Student: We are designing a minibinder against the molybdopterin synthase sulfur carrier subunit from Verrucomicrobiota. The target sequence is: MDIKIYYKGQLSMYVDSSIENISLESPISLLDLIKNLSAKKDSEFRNLIFDSQNKLRGSLMIAINNNQVVELSETIIDKDCEITLLPPIAGG

The starting binder is: SMSAEERKLYLMIYRYVKNNYEENGLNEDSAERIVRDMADFFGGEVSEETLRKWFEMAFRIIESQ

This is the structural model for those sequences.
């Protein structure tokens, strides 16, 4: 399956391209997908996604095919989709 | 009144503003950055003028709680 990731807001500053294309052989949880993406990025990227307890920030906004995801831990990616990430307003 | 699609988008903005308020605190300096980030998230399909109005509506409700 083919997944397209859009990095919005401040996230776009810490990636080589604001659009990333991923091919997967099997289903994955949204949480695990975000963890895998983040592991390949700089600490500034990770700090926008995860809090000091290494949990996804509640102020991170995520959409799949333009539908807001509310229950991240229960969301499974099992077919082609577009995922959009908007980080919190950090560093106020 | 707002259309069903507009209400859906407004609710997304309300939740984003509420979560940022609760986790990070918001002030007037944050408002313009949030509006710009929301405009980016929607790919320009909602104007910054509309997003600013919706942000102000949401923020007033959230502050009053």
């Amino acid at each position: 399956m083919d997944i397209k990731i859009y990095y919005k807001g401040q996230l776009s500053m810490y990636v080589d391209s604001s659009i990333e294309n991923i091919s997967l052989e099997s289903p994955i949880s949204l949480l695990d997908l975000i963890k895998n993406l983040s592991a390949k990025k700089d600490s500034e990227f990770r700090n926008l996604i995860f809090d000091s307890q290494n949990k996804l920030r509640g102020s991170l906004m995520i959409a799949i095919n333009n539908n807001q995801v509310v229950e991240l831990s229960e969301t499974i990616i099992d077919k082609d989709c577009e995922i959009t990430l908007l980080p919190p307003i950090a560093g106020g | 009144s707002m259309s069903a699609e507009e209400r859906k988008l407004y609710l997304m903005i309300y939740r984003y503003v509420k979560n940022n308020y609760e986790e990070n605190g918001l002030n007037e300096d944050s408002a313009e950055r949030i509006v710009r980030d929301m405009a980016d998230f929607f790919g320009g399909e909602v104007s910054e003028e509309t997003l600013r109005k919706w942000f102000e509506m949401a923020f007033r409700i959230i502050e009053s709680q």

Where do they meet?

Tutor: Two binder helices cover target strand residues M61, A63, T84 and L86, along with loops around K8–G9, R57–S59, N66–Q68 and the tail, P87–G91. Every structure and binding effect here is computed, not measured, however believable it sounds.

Student: Binder Y16 rests on target M61 and L86 and hydrogen-bonds to the P87 backbone, while binder I34 touches target I89. Should Y16L+I34F be considered a downgrade from the start?

Tutor: Yes, a predicted downgrade, and no reliable bound structure emerges. Leucine lacks tyrosine's reach and hydroxyl, and phenylalanine may crowd position 34, but either could be responsible.

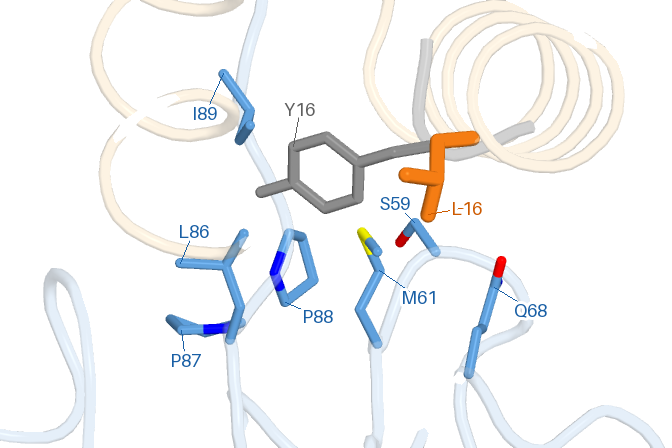
Y16L near target M61, L86 and P87, with the old side chain gray, the new one orange and target residues blue. Here and below, any dashes link polar atoms that lie close in one sampled model; the text follows the consensus of the predictions, so the two can differ.

Student: Neither I13 nor S30 on the binder makes steady contact with the target. If we introduce I13L+S30Q, should we expect improvement?

Tutor: Yes, a large improvement is expected, and this becomes the running best. L13 still makes no steady contact, and Q30 only grazes target I89. Elsewhere, binder K8, R15 and N24 gain hydrogen bonds to the target's N66 backbone, Q68 and S59, respectively. The helices may settle better, though neither change can be credited alone.

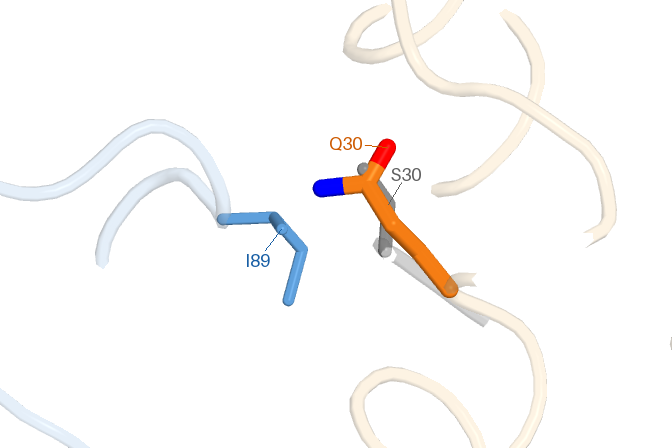
S30Q beside target I89.

Student: I'm thinking about N24D. Binder N24 hydrogen-bonds to target S59 and lies against A90. Worth it?

Tutor: Probably not; binding is predicted to fall sharply. D24 loses the bond and only brushes target A90. Aspartate has a similar shape, so the likely trouble is its charge or the loss of the amide's hydrogen-bond donor.

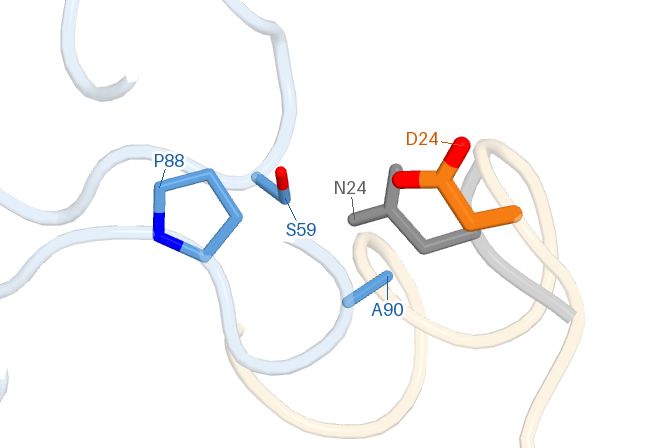
N24D near target S59, P88 and A90.

Student: Binder M12 sits against target M61 and Q68, and binder D37 against L86. Determine whether binding rises after M12W+D37S.

Tutor: No, it falls steeply in the prediction. W12 adds target N67 and V69 to its contacts, and S37 still touches L86, but hydrogen bonds from binder K8 and R33 to the target disappear. The bulky ring may displace its neighbors, although the serine could also contribute.

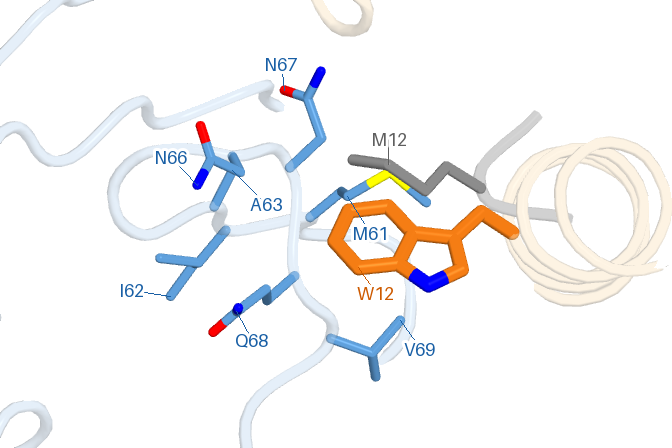
M12W among target M61, N67, Q68 and V69.

Student: Binder N20 hydrogen-bonds to the target's I89 backbone. Binder E23 bonds to the backbone of G58 and S59 and to the S59 side chain. Would N20A+E23R be a downgrade from the running best?

Tutor: Yes, a severe predicted downgrade, with no dependable placement on the target. Alanine's side chain cannot hydrogen-bond, and arginine puts donors where glutamate offered acceptors, so two polar anchors are probably lost together.

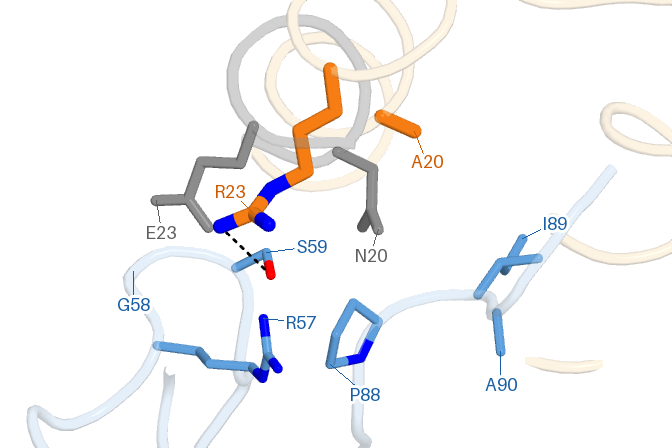
E23R and N20A near target G58, S59 and I89.

Student: Binder N19 hydrogen-bonds to the target's G58 backbone. Binder D40 bonds to target K8 and G9 and forms a salt bridge with that lysine. Should we expect improvement from N19R+D40E?

Tutor: No, expect a large decline. R19 keeps the G58 bond, but E40 loses both the salt bridge and the backbone hydrogen bond to target K8. The binder's own K8 also lets go of target N66. Glutamate may be too long here, though arginine's share is unknown.

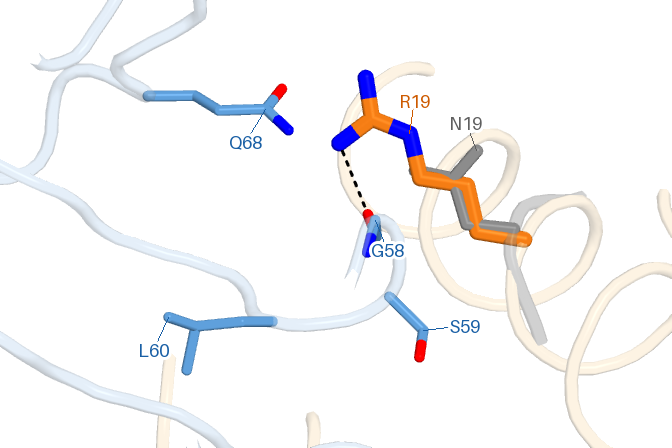
N19R beside target G58 and S59.

Student: What about N20G+D37N, replacing the binder residues that bond to target I89 and lean on L86? Worth it?

Tutor: Probably not; predicted binding drops a long way. G20 hardly reaches the target, while N37 touches both L86 and I89. Binder N24 gains a backbone bond to target G91, and binder R33 loses its bond to Q10. Glycine removes an anchor and may loosen the helix, but it is not tested alone.

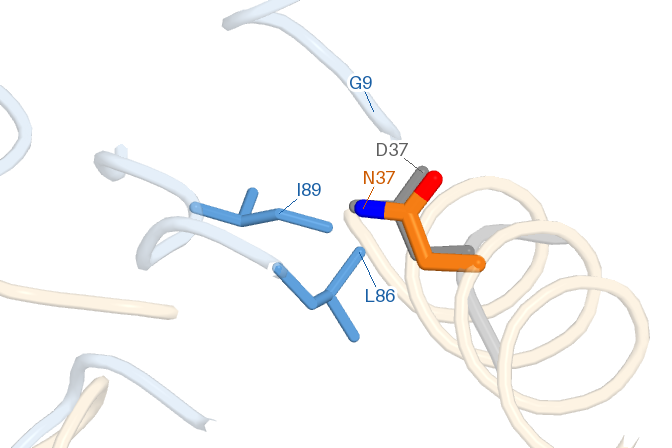
D37N near target G9, L86 and I89.

Student: Binder E23 holds target G58 and S59 through hydrogen bonds. Determine whether binding rises after E23N.

Tutor: No, computed binding falls. N23 just skims target S59, and neighboring contacts loosen, although binder L26 now meets target I89. The shorter, neutral side chain seems unable to reach the loop's donors.

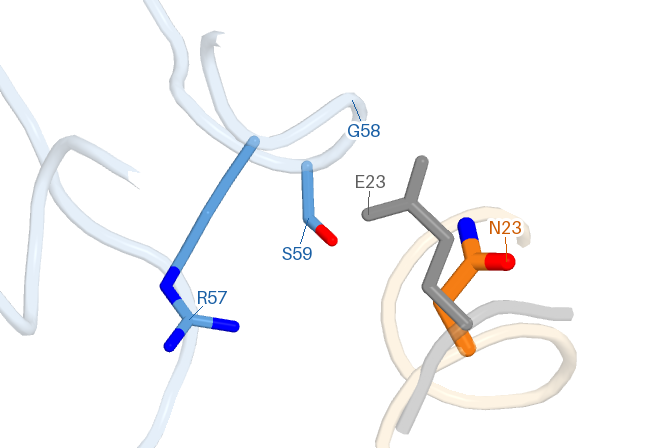
E23N near target R57, G58 and S59.

Student: Binder R15 hydrogen-bonds to target Q68. Should R15N be considered a downgrade?

Tutor: No, a predicted upgrade, and we carry it forward. N15 makes a hydrogen bond to the same glutamine, so the contacts don't explain the gain. Perhaps a short amide gives up less flexibility on binding than arginine does.

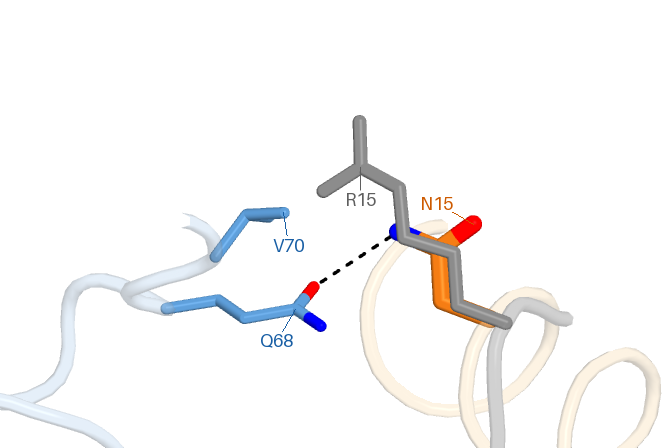
R15N near target Q68 and V70.

Student: Binder N20 bonds to the backbone of target I89, and binder Q30 now rests on that residue. If we introduce N20L+Q30D, should the binder improve?

Tutor: No, expect a decline. L20 lies against target S59, P88 and I89 without the hydrogen bond, and D30 still touches I89. Binder Y16 picks up a bond to the I89 backbone, but binder N24 loses its bond to S59. Greasy contact may be a poor substitute for the amide, though D30 could also cost something.

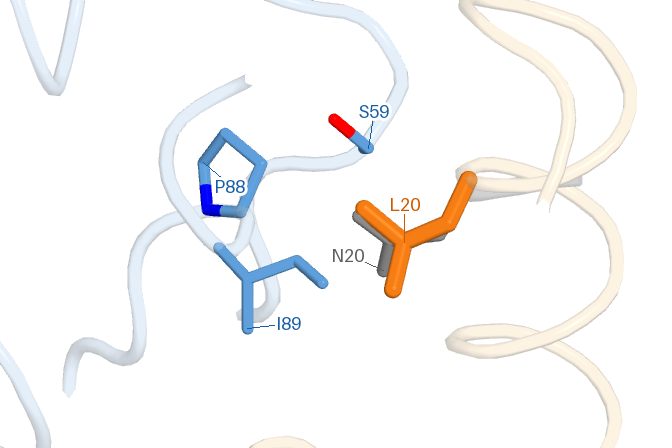
N20L beside target S59, P88 and I89.

Student: I'm considering K8V+Y16W. Binder K8 hydrogen-bonds to target N66 and N67, and Y16 covers M61, L86 and I89 while bonding to P87. Worth it?

Tutor: Probably not; a large loss of binding is predicted. V8 makes no lasting contact. W16 keeps the hydrophobic contacts but bonds to the target's S59 backbone instead of P87, and binder N15 releases Q68. Losing polar links at several points could explain it.

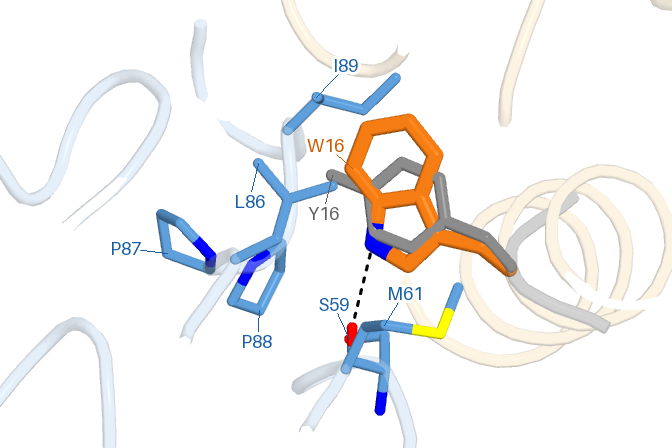
Y16W among target S59, M61, L86, P87 and I89.

Student: Binder D37 leans on target L86, which binder M38 only brushes. Determine whether binding rises after D37A+M38K.

Tutor: No, it is predicted to fall sharply, and the complex has no trustworthy arrangement. Lysine might bring charge into a greasy spot, while alanine leaves less to cover target L86. The two effects can't be separated.

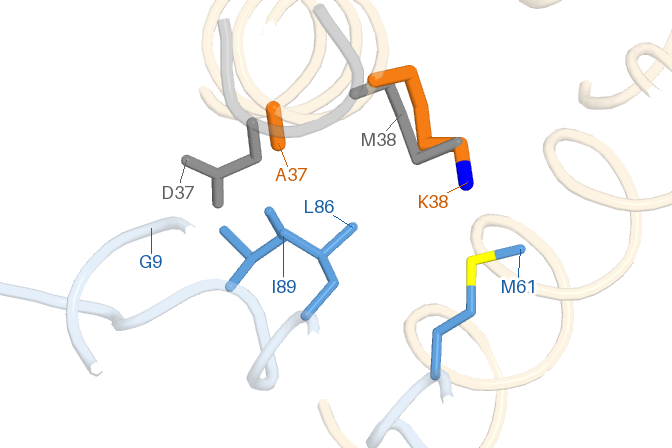
D37A and M38K near target M61, L86 and I89.

Student: Binder Y16 still spans target M61, L86 and I89, with its bond to P87. Is Y16E a downgrade from the running best?

Tutor: Yes, a major predicted downgrade, with no convincing bound structure. This candidate isolates position 16. The likely cause is that a carboxylate faces hydrophobic side chains and a backbone carbonyl, none of which suit it.

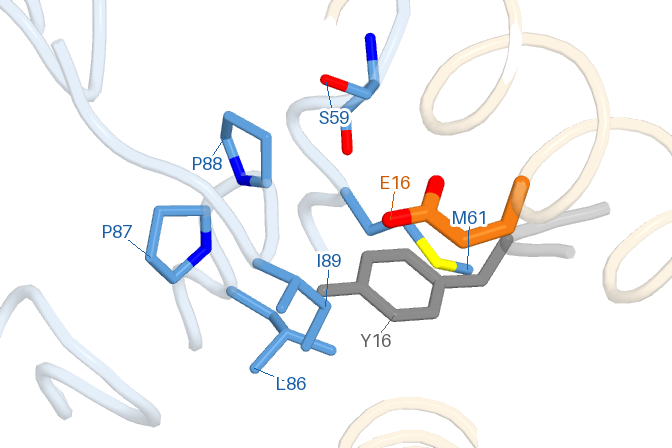
Y16E near target M61, L86, P87 and I89.

Student: Binder D40 has its salt bridge with target K8 and its bond to G9, while binder G43 barely reaches that lysine. Should we expect D40I+G43D to help?

Tutor: No, expect a decline. I40 keeps the backbone hydrogen bond to target K8, and D43 takes over the salt bridge, but the G9 bond is gone. Moving the charge apparently doesn't replace all that D40 does, and losing a flexible loop glycine may also hurt.

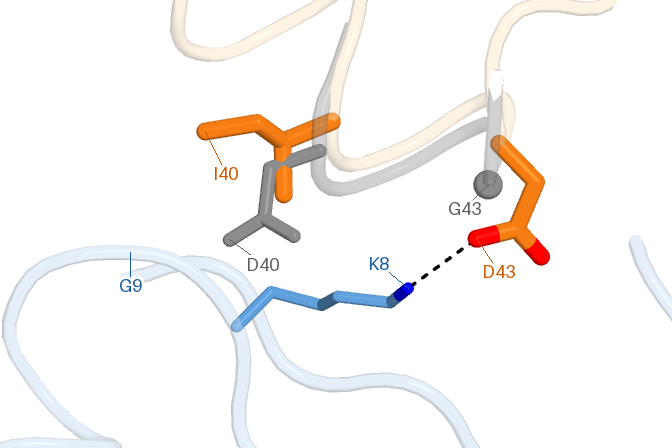
D40I and G43D beside target K8 and G9.

Student: Next is L11Q+N24H. Binder L11 has no steady target contact, and N24 hydrogen-bonds to target S59. Worth it?

Tutor: Probably not; binding is predicted to fall. Q11 still makes no steady contact. H24 trades target S59 for a bond to the I89 backbone and contact with G91, while binder Q30 gains a bond to A90. As with N24D, losing the S59 link may matter, though L11Q clouds the comparison.

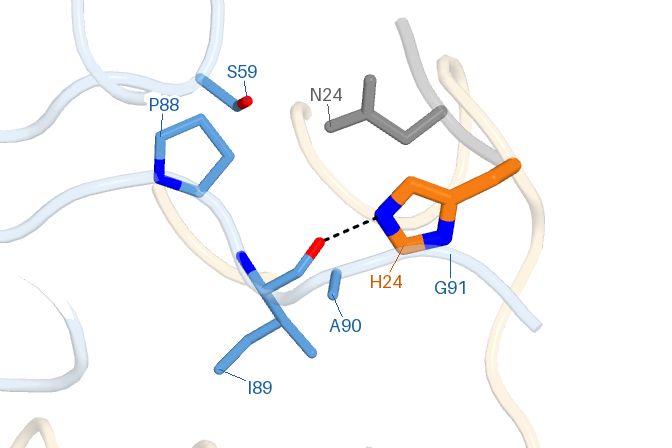
N24H near target S59, I89 and G91.

Student: Binder Q30 touches target I89, and binder F41 covers M61, A63 and T84 through L86. Determine whether binding rises after Q30L+F41Q.

Tutor: No, the prediction is a steep fall. L30 keeps its contact. Q41 hydrogen-bonds to target N66 and T84 but gives up the hydrophobic packing, and binder D40 loosens its hold on target K8. A polar amide probably covers these strands poorly, though it isn't tested alone.

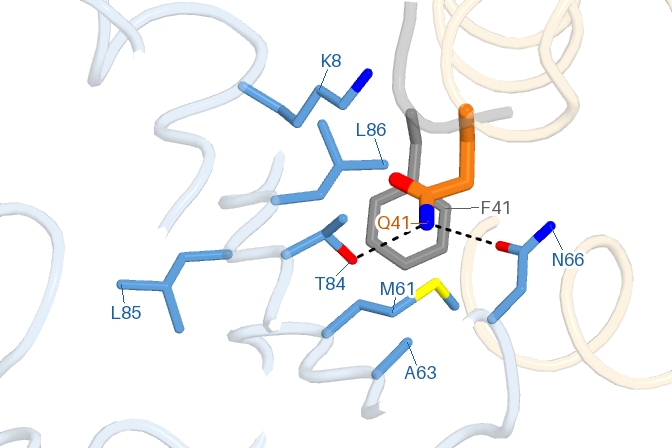
F41Q near target M61, N66, T84 and L86.

Student: Binder E23 lies against target R57 and G58 and hydrogen-bonds to G58 and S59. Should E23Q be considered a downgrade?

Tutor: Yes, a predicted downgrade. Q23 keeps both backbone bonds but loses the target's S59 side chain and R57. Since glutamine matches glutamate's length, reach alone seems insufficient, and the carboxylate itself probably matters.

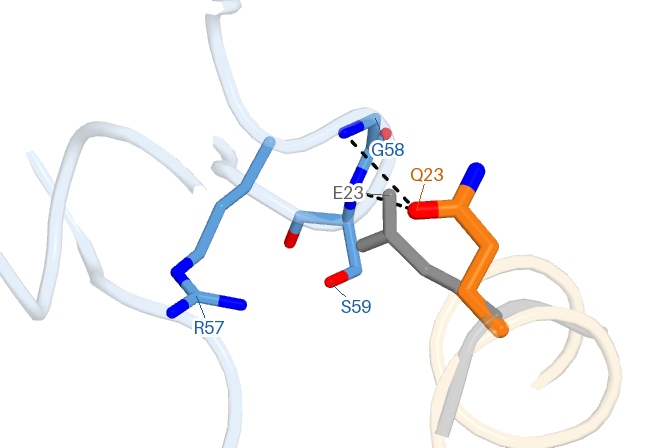
E23Q beside target R57, G58 and S59.

Student: Binder R33 now only grazes target A90, and binder F41 covers the strands from M61 to L86. If we introduce R33D+F41M, should we expect improvement?

Tutor: Yes, improvement is expected, and this becomes the running best. D33 settles against target I89, and M41 keeps M61, T84 and L86. Binder Y16 gains a bond to the I89 backbone, although binder E23 comes near the like-charged target D51. Methionine plausibly preserves the greasy cover that glutamine lost, but the gain belongs to the pair.

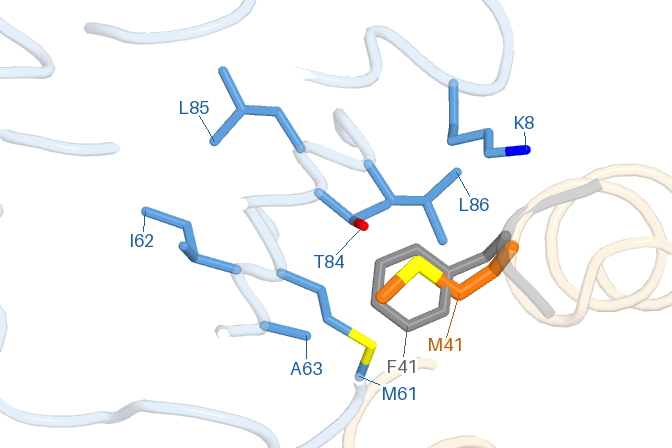
F41M among target M61, A63, T84 and L86.

Student: Which design comes out best overall?

Tutor: That last candidate, which carries I13L+R15N+S30Q+R33D+F41M. It is predicted to bind far better than the start, with a confidently modelled interface. Its sequence is: SMSAEERKLYLMLYNYVKNNYEENGLNEDQAEDIVRDMADMFGGEVSEETLRKWFEMAFRIIESQ

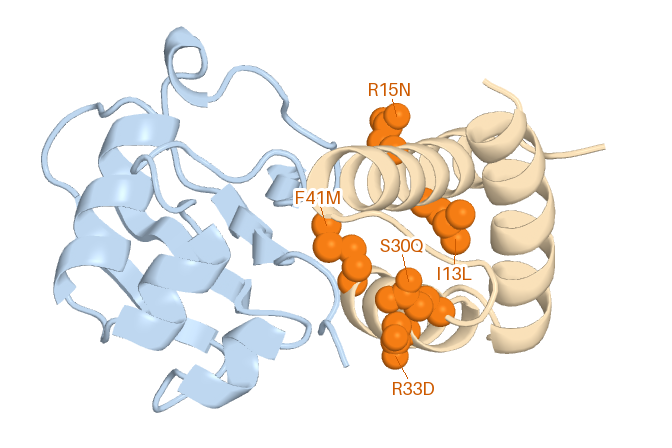
The final complex, with the target pale blue, the binder pale orange and side chains that differ from the start shown as orange spheres.

Student: So what does this target want from a binder?

Tutor: The predictions favor a hydrophobic center ringed by well-fitted polar groups. Over target M61, L86 and I89, they favor tyrosine at binder position 16, which also bonds to the tail's backbone, supported by M12, I34 and a nonpolar residue at 41, such as methionine.

Around that center, they favor binder E23 and N19 at the target's G58–S59 loop, N20 at the I89 backbone, D40 at target K8 and G9, binder K8 at N66 and N67, and N15 at Q68. Asparagine also fares best at 24, though it has no steady contact in the final model.

They disfavor acid at 16 or 24, a neutral amide at 23 and, less certainly, a polar residue at 41 or extra bulk at 12. New contacts seldom make up for lost anchors. Single changes support the preferences at 15, 16, 23 and 24, while the rest are inferred from paired changes and modelled contacts.